User: The target is the DNA polymerase beta domain protein region from the Terrabacteria group.

Target sequence: MTTTLNRNFNVPLKKIAEFCHKWEIIEFAVFGSILRDDFSSDSDIDCLVKFSENSYWSLFDRVKMKEELALILNRKVDLVNRKSIENSENWLRKQEILKTNKVIYVKE

Starting nanobody: QVQLVESGGGMVQPGGSLRLSCAASGFTFSNHNMSWVRRAPGKGPEWVSYIIYKSGVKVYADSVKGRFTISRDNAKNTLYLQMNSLKPEDTALYYCARGGFFNRKPLYWGQGTQVTVSS

Structure prediction before any mutation:
Amino acid sequence: MTTTLNRNFNVPLKKIAEFCHKWEIIEFAVFGSILRDDFSSDSDIDCLVKFSENSYWSLFDRVKMKEELALILNRKVDLVNRKSIENSENWLRKQEILKTNKVIYVKE
Amino acid sequence: QVQLVESGGGMVQPGGSLRLSCAASGFTFSNHNMSWVRRAPGKGPEWVSYIIYKSGVKVYADSVKGRFTISRDNAKNTLYLQMNSLKPEDTALYYCARGGFFNRKPLYWGQGTQVTVSS
Repeated sequence: MTTTLNRNFNVPLKKIAEFCHKWEIIEFAVFGSILRDDFSSDSDIDCLVKFSENSYWSLFDRVKMKEELALILNRKVDLVNRKSIENSENWLRKQEILKTNKVIYVKE
Repeated sequence: QVQLVESGGGMVQPGGSLRLSCAASGFTFSNHNMSWVRRAPGKGPEWVSYIIYKSGVKVYADSVKGRFTISRDNAKNTLYLQMNSLKPEDTALYYCARGGFFNRKPLYWGQGTQVTVSS
């Protein structure tokens, strides 16, 4: 069961939902090249996640999340915390990511 | 009080088309993911389609992909399912549900509308 975000990449939504449930992620989105025509077989997948308010994850947990997500997507991933972007002083990056991301999972 | 009312079912021949509607009330429709779920006679519920409220991303079961299209009109508080190239296997009671992502049980669902596909 998948959705096509780019003609060359289908997202395994069931596995993404299971991943989000495990790690208490309430919103999962993608941004960057996967949403554009320049996405290639060598491109990393940029992921934007919003954690539940009461979740606290160590650095080791974040490494594990990134590794698990890379296996699910069969690609290298960049895993970005939405709160970090919302608090960023880099206004241009903040606006681009927050305006162009595409949400593919929302917790019910 | 949350209310979901399905309509648009009926009897059609194989290869035919139907458009289901779901009128929603009692909640802020635009803030919720919505699903279509169906139940064939003697079978458990089968998830059919899902639409994510934030992005408009549409998801389909493999059995209906390419034939069915989910959509929503937030101004009218209405969810739709366009069903083309209908097969006898699509015969079921079709439910509109709030939420119900994949194998999760939806919190709210309607009474359903019957779709019957036969010669």

How does the nanobody sit?

Reply: It has no reliably predicted position. All structures and effects here come from computational prediction and scoring of the interface, not from measurement. Numbering is sequential along each chain, with no antibody scheme.

User: Round one edits the binder's CDR2 with K54→V. What happens?

Reply: The modelled interaction stays about the same. Neither lysine nor the smaller, uncharged valine gives a dependable pose, so K54 stays.

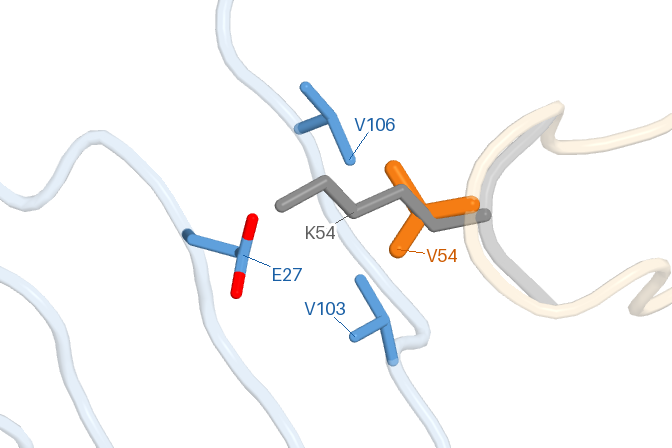
K54→V with target E27, V103 and V106, showing the old side chain in gray, the new in orange and target residues in blue. Only one of the repeated predictions is pictured each time, with dashes for its possible hydrogen bonds; the text follows the consensus of the predictions, so the two can differ.

User: And Y50→N, also in CDR2?

Reply: This is a poorer predicted binder than the start. A small amide replaces an aromatic ring, but with neither design firmly placed, contacts cannot explain the drop.

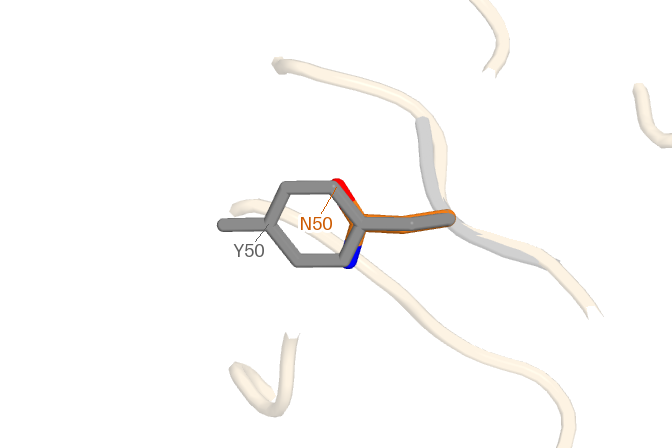
Y50→N, with the old binder laid onto the new pose and no target residue nearby.

User: What about P106→S in CDR3?

Reply: The modelled interaction gets stronger, making this the best design so far. A clear pose emerges, with S106 against target E108. Removing proline's rigid ring may let the loop settle around the target's final residue.

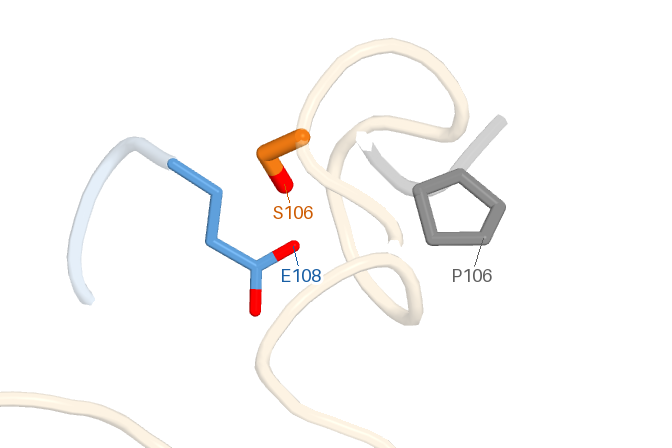
P106→S with target E108.

User: Keeping S106, what does F102→D do?

Reply: It makes a poorer predicted binder. In CDR3, F102 rests against target A17, Y105 and E108. Aspartate still touches A17 and hydrogen-bonds to Y105, but binder residues 101 to 103 lose their backbone bonds to E108, perhaps through charge repulsion. New contacts from binder N33 and F101 do not compensate.

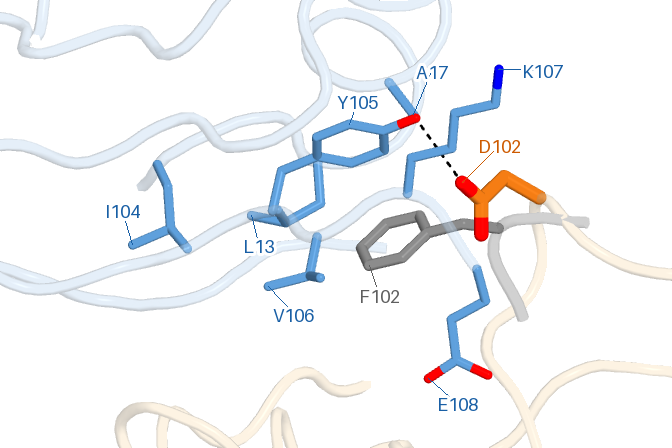
F102→D with target residues including A17, Y105 and E108.

User: How about S55→V with V57→Y in CDR2?

Reply: The modelled interaction gets much weaker, and the pose becomes uncertain. S55 hydrogen-bonds to the backbone of target V103, while V57 lies against target T3, K102 and I104. Losing the hydroxyl, adding a bulky ring, or both could be responsible.

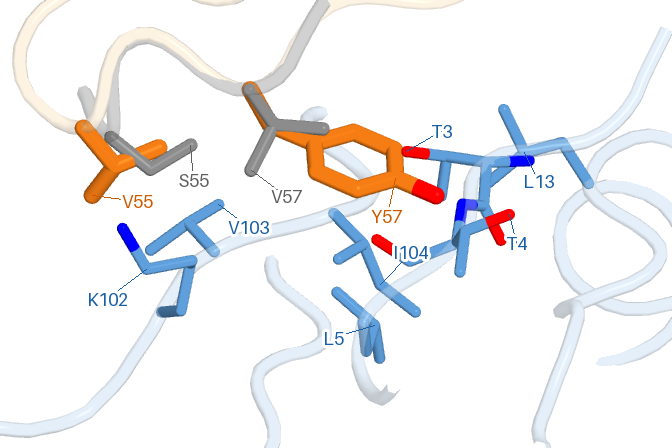
S55→V and V57→Y laid onto the earlier pose, near target T3, K102, V103 and I104.

User: And K54→W with F102→H?

Reply: The result is a far poorer predicted binder with no settled placement. Tryptophan cannot keep K54's salt bridge to target E27, and histidine is more polar than the phenylalanine beside target A17 and Y105. Their effects cannot be separated.

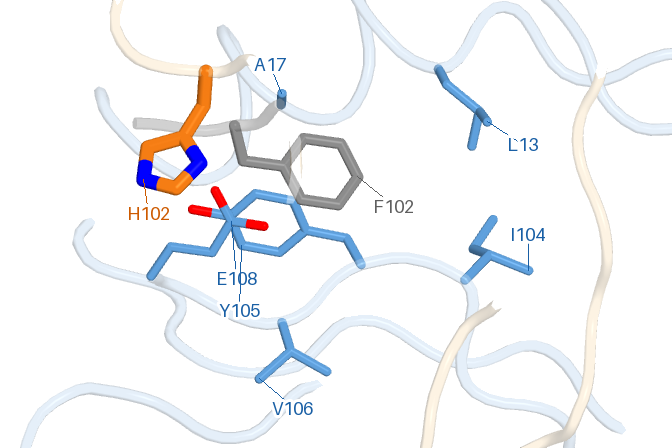
F102→H laid onto the earlier pose, near target A17, Y105 and E108.

User: What comes of K54→I with K58→T?

Reply: A better predicted binder, and the new best design so far. I54 gives up the salt bridge but still touches target E27 and V103, and adds V106, plausibly a good hydrophobic match. In the same loop, T58 trades a backbone bond to target T3 for hydrogen bonds with T4, including one between backbones. Either edit could supply the gain, and both carry forward.

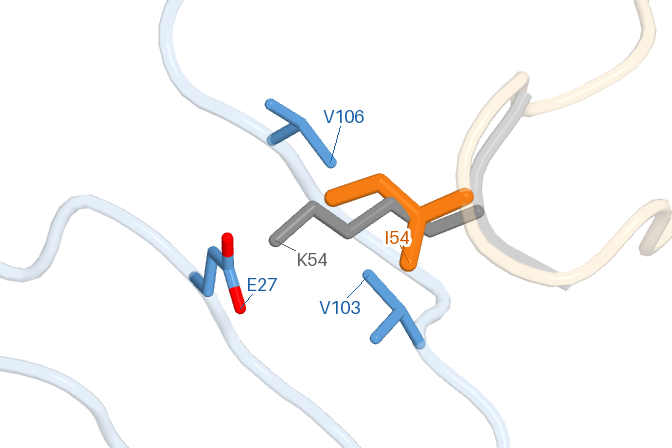
K54→I with target E27, V103 and V106.

User: Next, S55→G with N103→S?

Reply: The modelled interaction weakens sharply, leaving no trustworthy pose. Glycine lacks the hydroxyl that reaches target V103, and serine may be too short to copy N103's bond from CDR3 to the backbone of target E108. Either loss could matter.

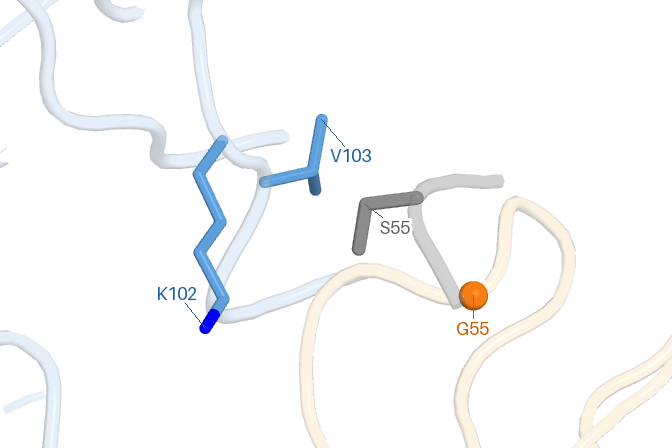
S55→G with target K102 and V103.

User: And S55→W with V59→L?

Reply: This is a much poorer predicted binder, and its position is unclear. S55 sits against target K102 and V103, and V59, also in CDR2, against target M1, T2 and L13. Both replacements are larger, so crowding at either site is possible.

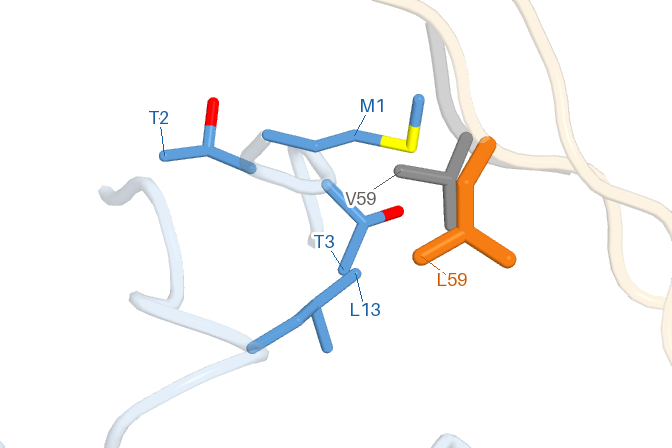
V59→L with target M1, T2, T3 and L13.

User: How does I54→L with G100→Y fare?

Reply: The modelled interaction becomes far weaker, without a reliable pose. Leucine changes the branching beside target V103 and V106. G100 in CDR3 bonds through its backbone to target E108, where a tyrosine may not fit, though this round does not isolate that edit.

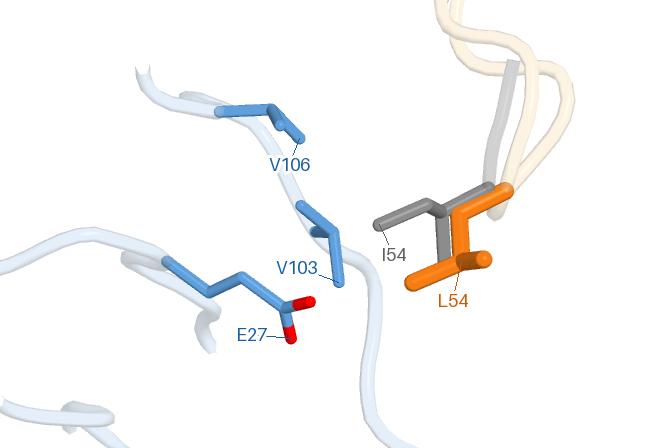
I54→L laid onto the earlier pose, near target E27, V103 and V106.

User: What about T58→D alone?

Reply: Predicted binding hardly changes, so T58 stays. Aspartate still hydrogen-bonds to target T4, while its backbone bond shifts to T3. The position seems to tolerate a negative charge.

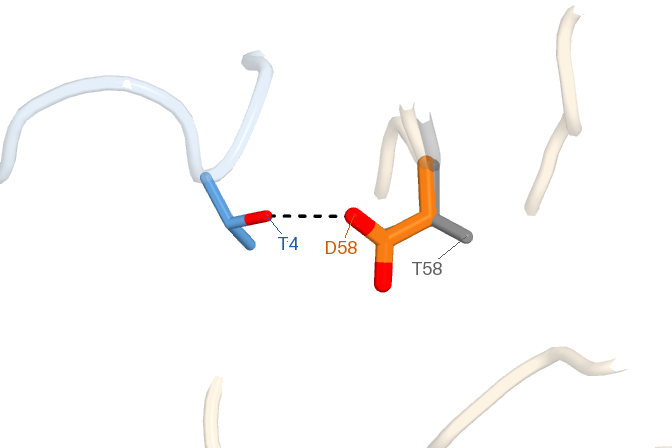
T58→D with target T4.

User: And Y53→G in CDR2?

Reply: That gives a far poorer predicted binder. Y53 leans on target V106, whereas glycine makes no consistent contact. Binder I54 also loses target E27 and V106, and binder N33 loses its bond to target E108, suggesting that the ring supports its neighbours.

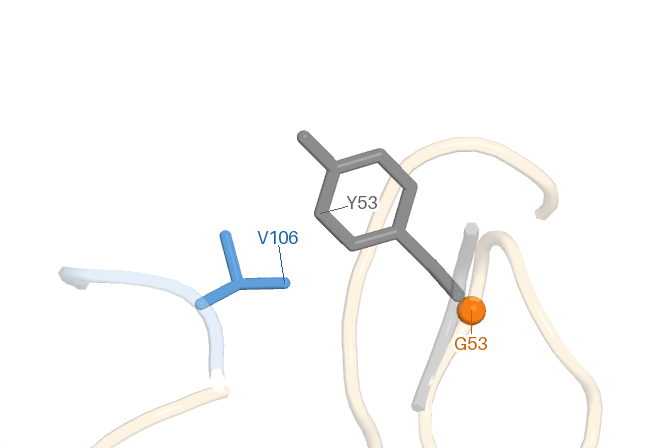
Y53→G with target V106.

User: What does Y50→Q with G100→Y do?

Reply: It greatly weakens the modelled interaction and leaves the placement unresolved. Y50 only grazes target M1, but its ring may help shape the binder's surface. Tyrosine at 100 may disturb the backbone bond to target E108. The cause could be either.

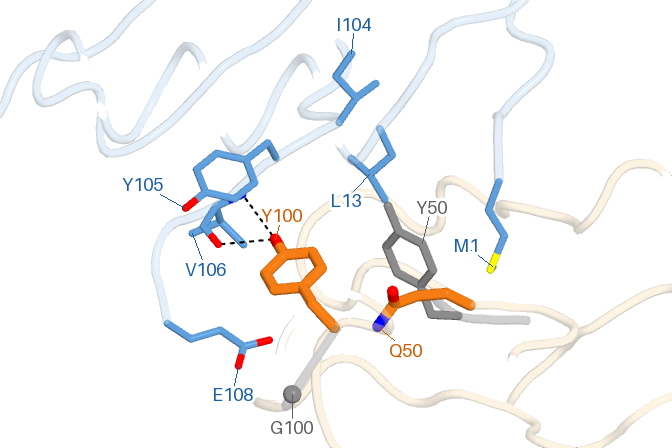
Y50→Q and G100→Y with target residues including M1, V106 and E108.

User: And Y50→F?

Reply: The modelled interaction strengthens, and F50 joins the best design so far. A glancing touch on target M1 becomes real packing. Dropping the hydroxyl while keeping the ring probably suits methionine's nonpolar side chain.

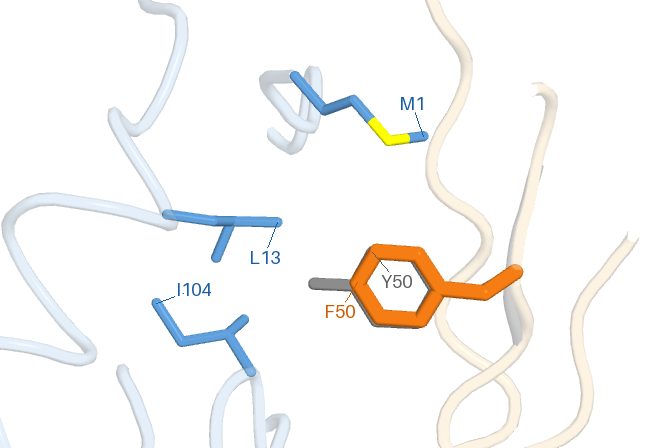
Y50→F with target M1, L13 and I104.

User: From there, F50→V?

Reply: Valine makes a much poorer predicted binder, with no dependable pose. It is hydrophobic too, but may be too short to fill the ring's place against target M1.

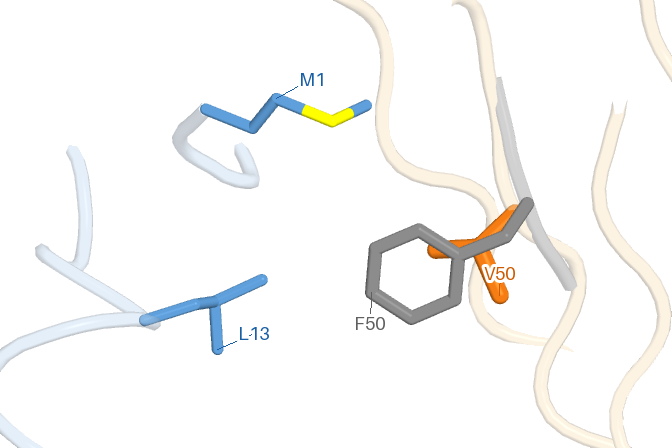
F50→V laid onto the earlier pose, near target M1 and L13.

User: What about N33→Y in CDR1?

Reply: The modelled interaction gets far weaker. Tyrosine keeps a hydrogen bond to target E108 and adds packing there, but binder F101 and N103 each lose a bond to that residue. Binder R104 also comes near the like-charged target K14. The extra bulk may displace CDR3.

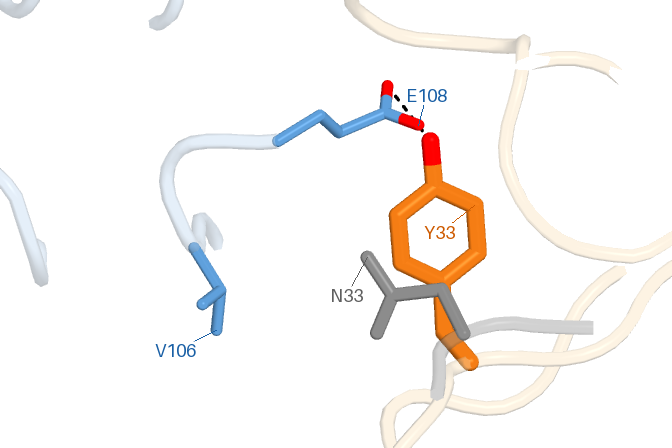
N33→Y with target V106 and E108.

User: And T58→S?

Reply: It is about as good a predicted binder, so T58 remains. In the best design so far, T58's backbone now bonds to target T3, whereas serine's bonds to T4. Binder V57 gains target L5 while binder V59 loses target T2. Threonine's methyl group appears dispensable.

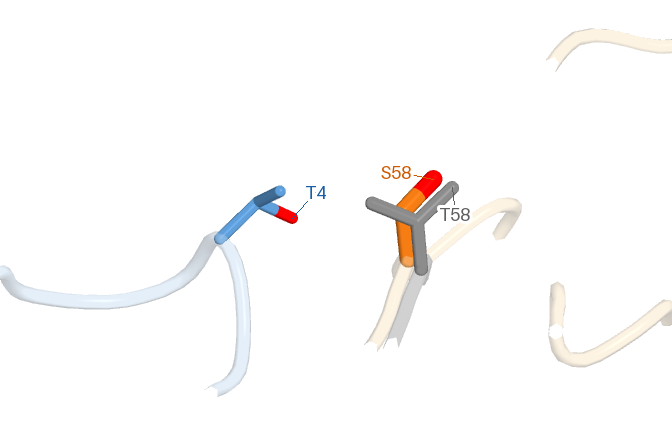
T58→S with target T4.

User: How about V57→L with V59→L?

Reply: The modelled interaction is weaker. L57 adds target L5 and I104 to its K102 contact, and L59 keeps valine's partners, but binder W47 and F50 both lose target M1. The longer side chains may shift the interface, though neither can be singled out.

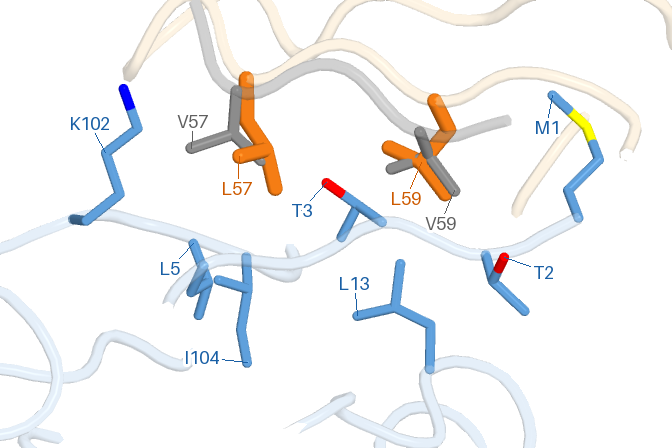
V57→L and V59→L with target residues including M1, L5, K102 and I104.

User: Which design ranks highest overall?

Reply: The one carrying Y50→F, K54→I, K58→T and P106→S. It is a far better predicted binder than the start, with a confidently modelled interface.

Its sequence: QVQLVESGGGMVQPGGSLRLSCAASGFTFSNHNMSWVRRAPGKGPEWVSFIIYISGVTVYADSVKGRFTISRDNAKNTLYLQMNSLKPEDTALYYCARGGFFNRKSLYWGQGTQVTVSS

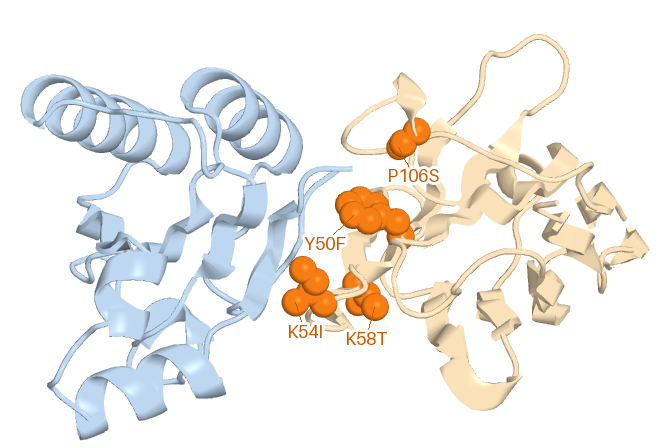
The final complex, with the target pale blue, the binder pale orange and side chains that differ from the start as orange spheres.

User: What does this target want from a binder?

Reply: The predictions favor nonpolar packing from CDR2 and hydrogen bonds around the target's end. Binder F50, V59 and framework W47 cover target M1, while binder I52, Y53 and I54 cover the target strand bearing V103, I104 and V106. Serine at binder position 55 bonds to that strand's backbone, and position 58 accepts threonine, serine or aspartate.

Target E108 is held by binder N33 and the backbone of G100 through N103, with serine preferred to proline at binder position 106. Binder F102 adds packing on target A17 and Y105.

The predictions argue against removing the binder's rings at 50, 53 or 102, or placing one at 33. Extra bulk at 55, 57, 59 or 100 also looks unfavorable, though that evidence comes only from paired edits.